Interviewer: The target is N5-carboxyaminoimidazole ribonucleotide mutase.

Target sequence: MPKVAVIMGSKNDWEYMREAVEILKQFGIDYEARVVSAHRTPEFMMQYAKEAEKRGIEVIIAGAGGAAHLPGMVASLTSLPVIGVPIPSKNLNGLDSLLSIVQMPYGVPVATVAIGGAKNAALLAIRILGIKYKELADKIKKFSEDMRNDVLSTRLEA

Starting minibinder: SASVDEIVRRVRASGKALDRETGRDALALLSGRAGSSPEEARRLADRIVELYPEKFLPLRVFAHNAARLPPDDEESFDQLVDQLVALFRSA

The predicted pose of the binder on its target:
Amino acid sequence: MPKVAVIMGSKNDWEYMREAVEILKQFGIDYEARVVSAHRTPEFMMQYAKEAEKRGIEVIIAGAGGAAHLPGMVASLTSLPVIGVPIPSKNLNGLDSLLSIVQMPYGVPVATVAIGGAKNAALLAIRILGIKYKELADKIKKFSEDMRNDVLSTRLEA
Amino acid sequence: SASVDEIVRRVRASGKALDRETGRDALALLSGRAGSSPEEARRLADRIVELYPEKFLPLRVFAHNAARLPPDDEESFDQLVDQLVALFRSA
Repeated sequence: MPKVAVIMGSKNDWEYMREAVEILKQFGIDYEARVVSAHRTPEFMMQYAKEAEKRGIEVIIAGAGGAAHLPGMVASLTSLPVIGVPIPSKNLNGLDSLLSIVQMPYGVPVATVAIGGAKNAALLAIRILGIKYKELADKIKKFSEDMRNDVLSTRLEA
Repeated sequence: SASVDEIVRRVRASGKALDRETGRDALALLSGRAGSSPEEARRLADRIVELYPEKFLPLRVFAHNAARLPPDDEESFDQLVDQLVALFRSA
């Protein structure tokens, strides 16, 4: 079973990033969740990014807020797909996070989801893995089918 | 105001033990924060990549992030300098 890394710049980001872990668990995907600070532990962050593929990781989900440099830095040091989750911030409610992640220079792609969008980051990771793993592709199709059926069965009361 | 040639000399001499002052001068020039032209920044980047080809992509990210900082945000710039130094030590 493939492994997904869920990393974040601060313990305070966990309340958002745990939602990605919940989706990964729901699909039965091996994962690790870890605080990886670009500011406080830059050497560890560099080594983590360089070694991720050797450790069996196939997708990295990276959350960061404010001047959110973690996703871009990691993406510059690995060939693995990196999905960036902008975390809401005090001053700009996550717009600064979003812009710091999505505006990476050519050659350093980060697939960026909406502010606080950790669940969709996990779903995107599973879609990427579904290209290689048929079981996961089938699970994603069923997930979408179930959501469609729930919506079609919804009744509104006046 | 260190020149491209001076910074390259210091980078070559430092190897993996890149000192913070060299890292600061390099990042300032690479990002345009030293008043450097785009041509000077590109020349320095090319010269460093000749020494360390594997650092091409992360150097682009450092220069980009530093260029986007407010001119007076010295704390964030210093954090980027620390990260640049760590990049060299991690090789």

Designer: All structures and binding outcomes here are predicted, not measured.

Interviewer: What do V61D, F62Y and R68M do to the binder?

Designer: Predicted affinity decreases. In the starting design, our template, V61 rests on target M73, P105 and V108, F62 on target M73, and R68 on target Q103. The variant cannot be placed reliably, but burying a charged aspartate among nonpolar residues is a plausible cost.

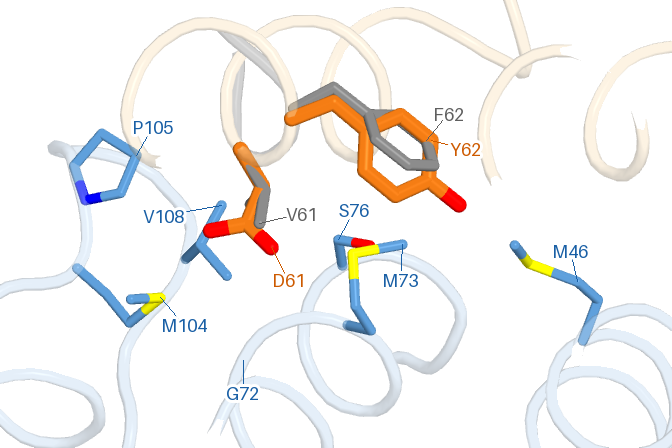
V61D and F62Y overlaid on the template's pose, with old side chains gray, new ones orange and target residues, including M73, P105 and V108, blue. These views use one predicted model apiece and draw its polar contacts as dashes; only those that persist from model to model count as bonds in the text.

Interviewer: What about P58W, V61M and Q79S?

Designer: That is a poorer predicted binder, with uncertain placement. The template's P58 sits against target S76 and L77, and its Q79 against target H39. Tryptophan and methionine may crowd the interface, while serine may fall short of the histidine.

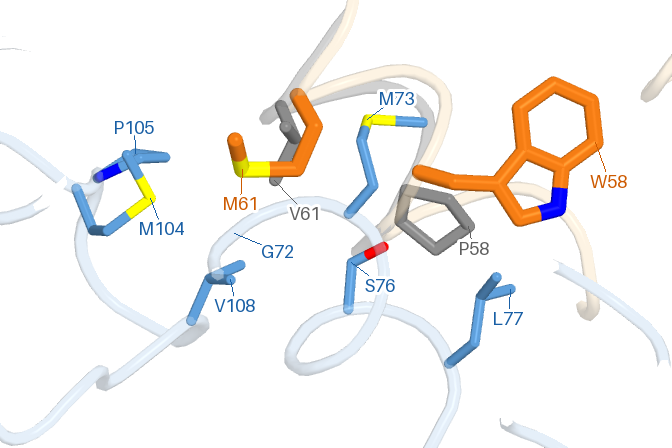
V61M and P58W near target M73, S76 and L77.

Interviewer: And P58A with R89E?

Designer: The pair is predicted to be deleterious, and no clear binding mode emerges. Alanine removes the proline ring that meets target S76 and L77. Binder R89 only grazes target E43, but a glutamate there could repel it.

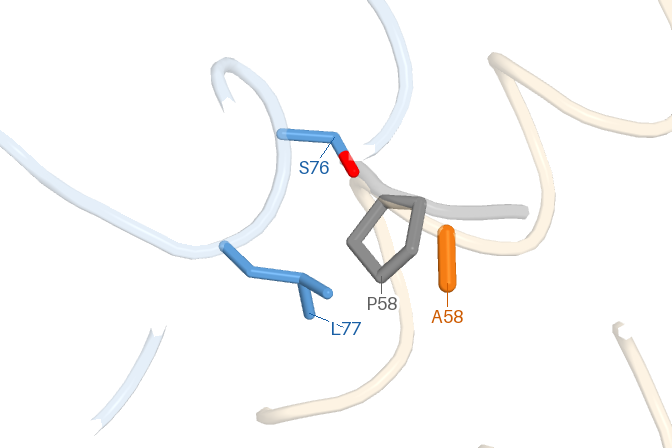
P58A overlaid on the template's pose, beside target S76 and L77.

Interviewer: How do V61A and H64G fare?

Designer: They are expected to reduce affinity. Binder H64 hydrogen-bonds to the backbone of target Q103 and lies against P105. The new geometry is unresolved, but glycine has no side chain for such contacts, and alanine offers less nonpolar surface than valine.

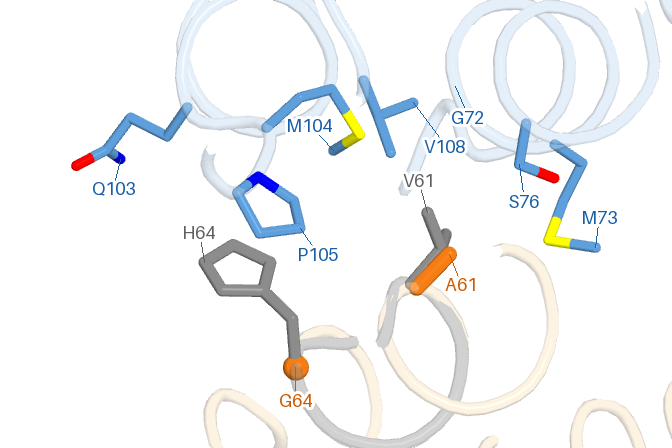
V61A and H64G overlaid on the template's pose, near target M73, Q103 and P105.

Interviewer: Suppose H64G comes with Q79R.

Designer: Predicted affinity falls, with no dependable pose. Glycine again removes the histidine ring and may loosen helix 4, while arginine may fit poorly beside target H39. Their effects cannot be separated.

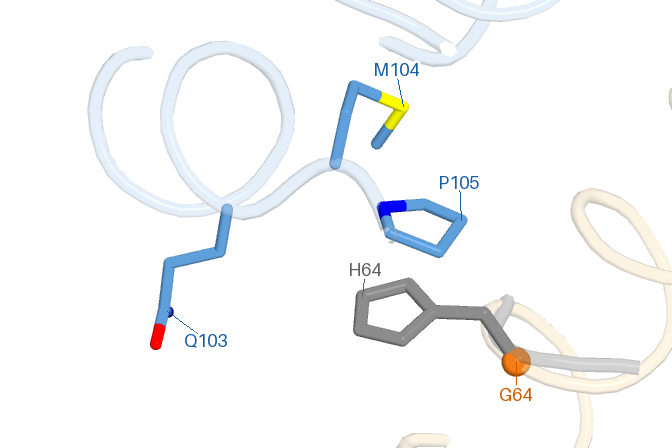
H64G overlaid on the template's pose, beside target Q103, M104 and P105.

Interviewer: What happens with P58A, A86L and S90A?

Designer: Together they are predicted to be deleterious. On the template's helix 5, A86 nestles against target P42 and E43, and S90 hydrogen-bonds to target K50. Leucine might be too large, or the proline might be missed, but the model is too uncertain to tell.

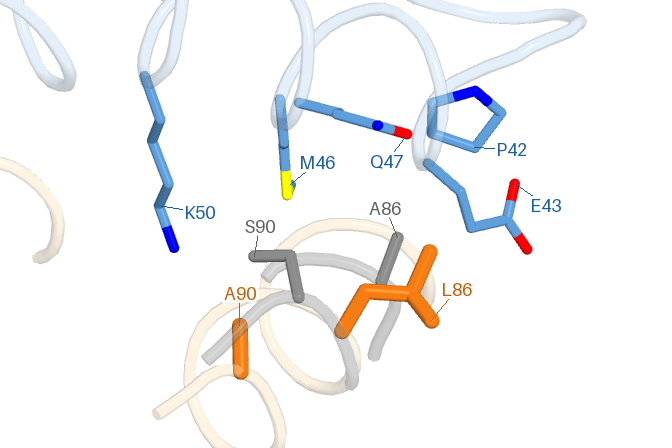
A86L and S90A near target P42, E43 and K50.

Interviewer: And N65T, Q83L and R89Y?

Designer: This variant is a poorer predicted binder, so the template stays. Binder N65 originally touches target H69, and Q83 touches target A38 and P42. There is no trustworthy new pose to explain the loss, although threonine is often awkward in a helix.

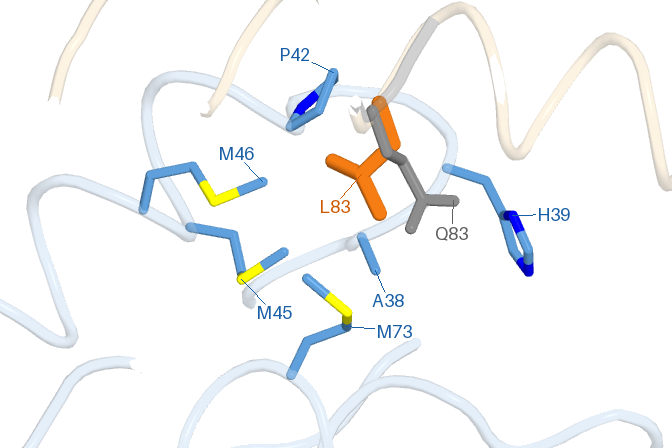
Q83L overlaid on the template's pose, near target A38, H39 and P42.

Interviewer: What about N65D with Q83M?

Designer: Predicted affinity increases, and this becomes the template. D65 keeps the contact with target H69 and adds a hydrogen bond, which suits a carboxylate facing histidine. M83 retains target A38 and P42 and also reaches H39 and H69, perhaps because its flexible, nonpolar chain follows that surface. Binder H64 also gains packing against target Q103. Either change could account for the gain.

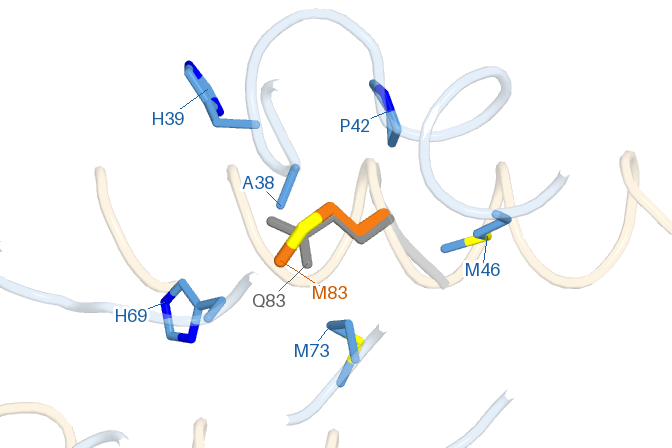
Q83M among target A38, H39, P42 and H69.

Interviewer: How do V61G, H64G and Q79G compare with that?

Designer: They are expected to reduce affinity sharply, and the binder's position becomes uncertain. In this template V61 contacts target G72, M73, M104, P105 and V108, while H64 and Q79 hydrogen-bond to target Q103 and H39, respectively. Glycines remove all three side chains and probably destabilize both helices.

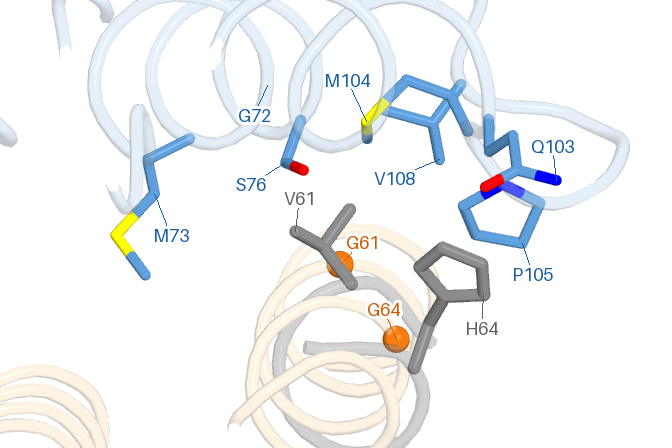
V61G and H64G near target M73, Q103, P105 and V108.

Interviewer: And F62W with H64R?

Designer: The pair is predicted to be strongly beneficial, and both join the template. Where F62 touches target M73, the larger W62 spans both M73 and M46, flexible side chains that suit an aromatic face. R64 keeps the bond to the target's Q103 backbone, adds one to the S100 backbone, and lies along M104 and P105. Arginine's reach and multiple donors suit backbone carbonyls, though neither change is isolated. Elsewhere, binder V61 gains target S76 and R68 gains target L99, while M83 loses target H69.

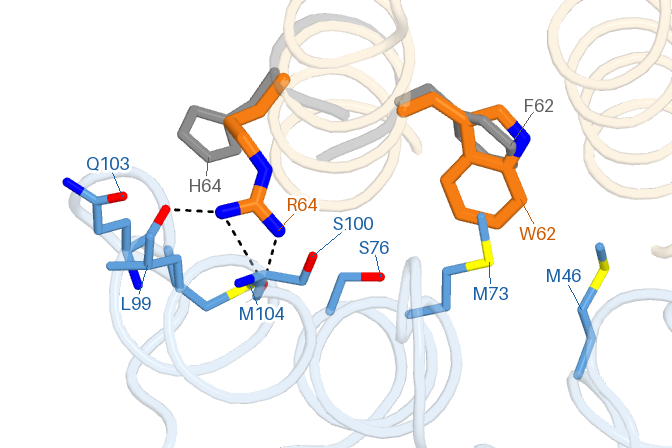
H64R and F62W near target M46, M73, S100 and Q103.

Interviewer: What do L57I and R64M do?

Designer: Predicted affinity drops steeply, with no settled pose. Methionine cannot replace arginine's hydrogen bonds to the target backbone, a likely cost. Isoleucine may also fit differently where binder L57 meets target S76, G107 and V108.

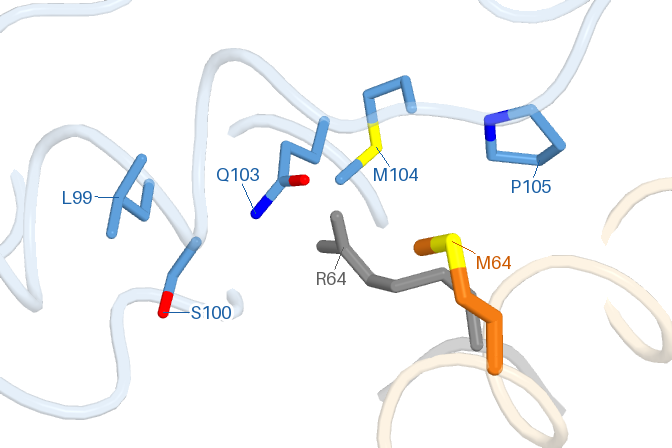
R64M beside target S100, Q103 and M104.

Interviewer: How about Q79F and A91V?

Designer: That is a much poorer predicted binder. F79 touches target A38 and H39 but gives up glutamine's hydrogen bond to H39, while residue 91 only brushes target K50 either way. Binder L57, R64 and R68 lose contacts with target S76, M104 and L99, respectively, suggesting a shift across the interface.

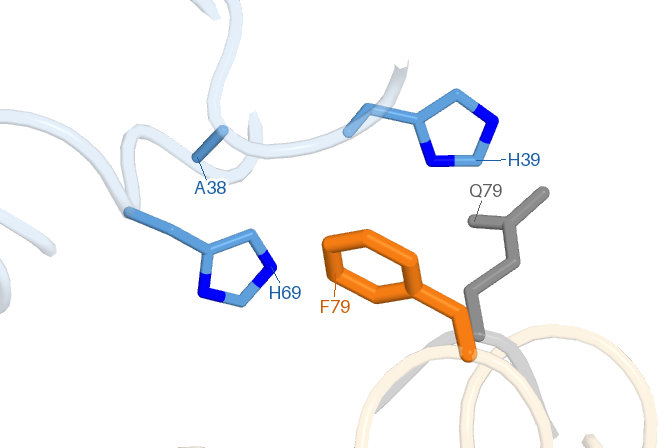
Q79F near target A38, H39 and H69.

Interviewer: And Q79F paired with L57F?

Designer: This is expected to reduce affinity. F57 keeps leucine's target partners, while F79 again forfeits the bond to target H39. Binder R64 and R68 also lose hydrogen bonds to target S100 and Q103, respectively. Suspicion falls on Q79F, which the previous variant shares.

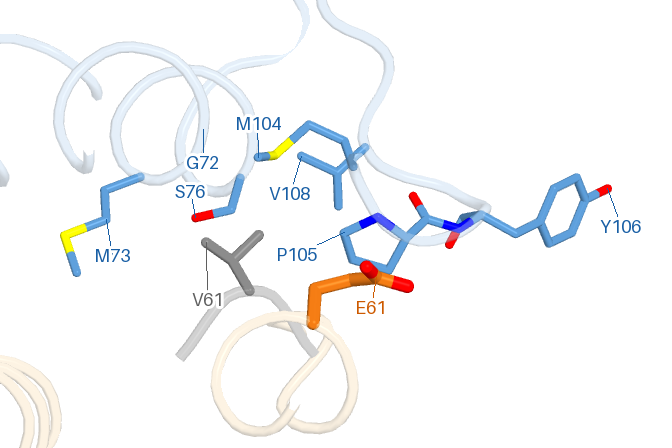
Hmm, the order matters here: the variant just described follows another, V61E with L87F, whose V61E is overlaid here on the template's pose near target M73, P105 and V108.

Interviewer: How do V61E and L87F fare against the same template?

Designer: They are predicted to be strongly deleterious, with no reliable placement. Glutamate probably pays for burying charge against target M73, P105 and V108, and phenylalanine may crowd the spot where binder L87 meets target M46. Neither this variant nor L57F with Q79F is kept.

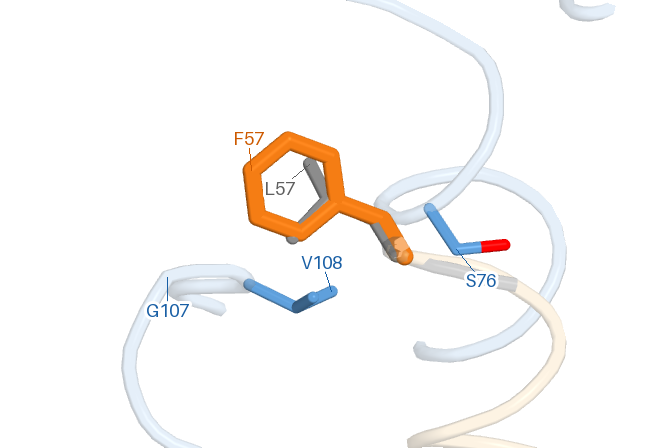
L57F beside target S76, G107 and V108.

Interviewer: What about K55L, F56K and L57F?

Designer: Predicted affinity increases, and all three enter the template. The contacts do not explain why: binder residues 55 and 56 have no consistent target partner, F57 meets the same residues as leucine, and Q79 even loses its hydrogen bond to target H39. An effect within the binder is possible.

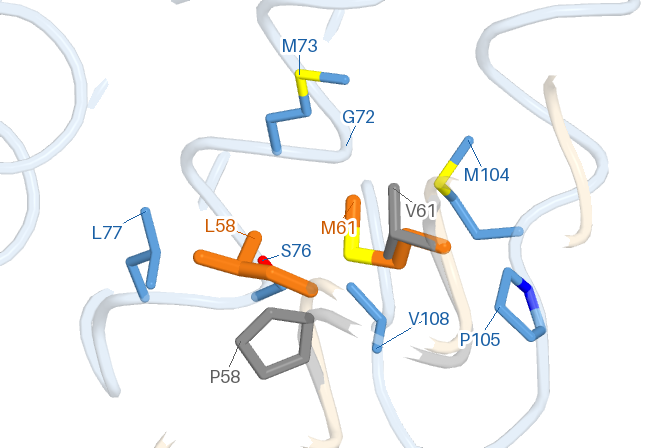
For comparison, V61M and P58L, a separate variant of the preceding template, overlaid on its pose near target M73, S76 and L77.

Interviewer: Against the preceding template, what do P58L and V61M do?

Designer: Predicted affinity decreases greatly, and the pose is uncertain. Binder P58 meets target S76 and L77, beside the patch that V61 fills. Longer side chains may hold helix 4 off that surface, so only K55L, F56K and L57F carry forward.

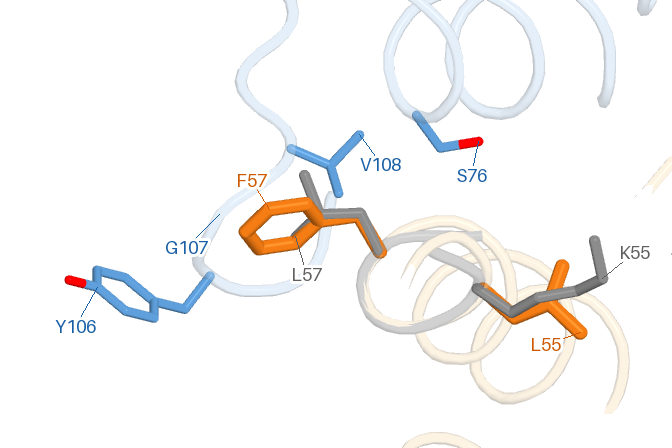
L57F and K55L shown with target S76, Y106, G107 and V108.

Interviewer: On the updated template, what do F57Y, D65V and R68M do?

Designer: They are expected to reduce affinity greatly. V65 still touches target H69 but cannot hydrogen-bond to it. Y57 loses target S76, and residue 68 trades target L99 for Q103. Binder R64 also loses its bond to target S100, and L80 its contact with target H69, so the cost may be shared.

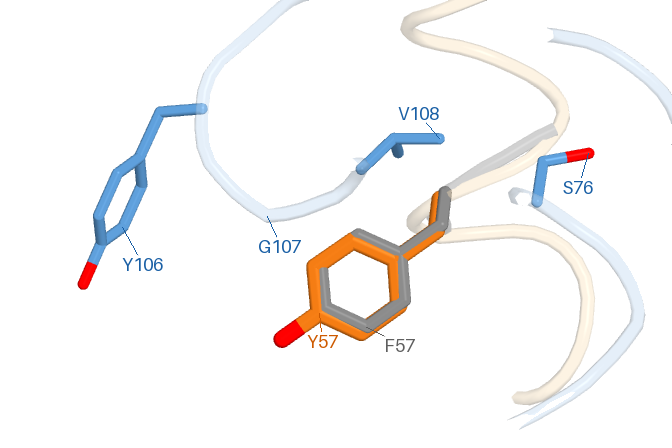
F57Y near target S76, G107 and V108.

Interviewer: And R60M, M83L and S90A?

Designer: That is a far poorer predicted binder. M60 keeps target P105 but loses arginine's hydrogen bond to the Y106 backbone, and L83 exchanges target A38 for P42. A90 still bonds to target K50 through its own backbone, making the other two changes likelier causes.

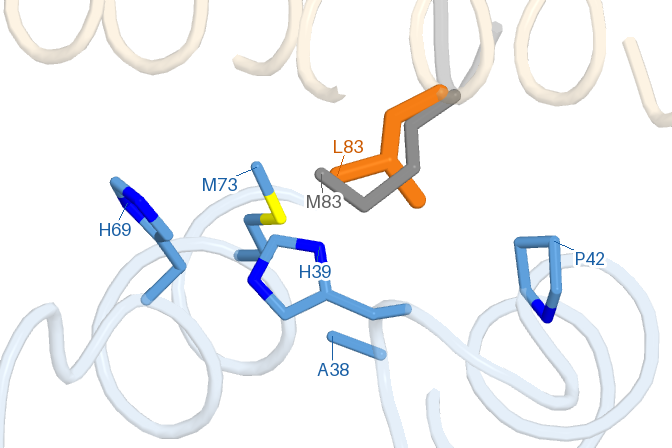
M83L among target A38, H39, P42 and M73.

Interviewer: Which design is best overall?

Designer: The template carrying K55L, F56K, L57F, F62W, H64R, N65D and Q83M. It is a far better predicted binder than the start, with a confidently modelled interface.

Its sequence: SASVDEIVRRVRASGKALDRETGRDALALLSGRAGSSPEEARRLADRIVELYPELKFPLRVWARDAARLPPDDEESFDQLVDMLVALFRSA

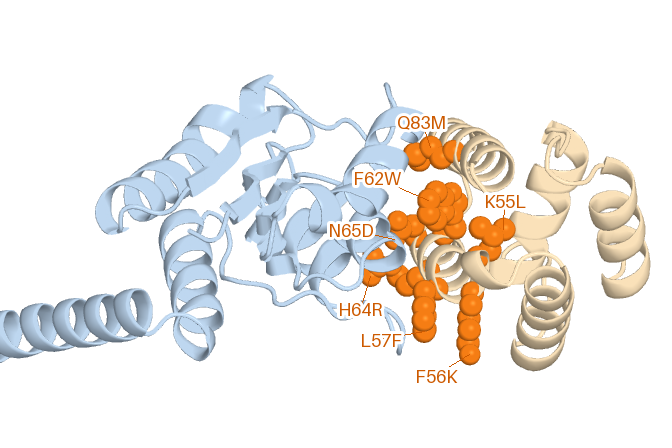
The final complex, with the target pale blue, the binder pale orange and changed side chains as orange spheres.

Interviewer: What does this target want from a binder?

Designer: The predictions favor a compact nonpolar centre on helix 4, with binder P58 against target S76 and L77, and V61 against target M73, P105 and V108. Aromatic bulk fits alongside, as W62 over target M46 and M73 and F57 over target G107 and V108. Around these, they favor arginines at 60 and 64 for the target backbone at Y106, S100 and Q103, and aspartate at 65 for target H69. On helix 5, they favor flexible M83 and polar Q79 near target H39, with small A86 against target P42.

They disfavor variants that shrink, enlarge or charge V61, replace P58, put phenylalanine at 79, introduce glycines, or remove the hydrogen-bonding side chains at 60, 64 and 65. Every variant combines changes, so each single-position preference is an inference.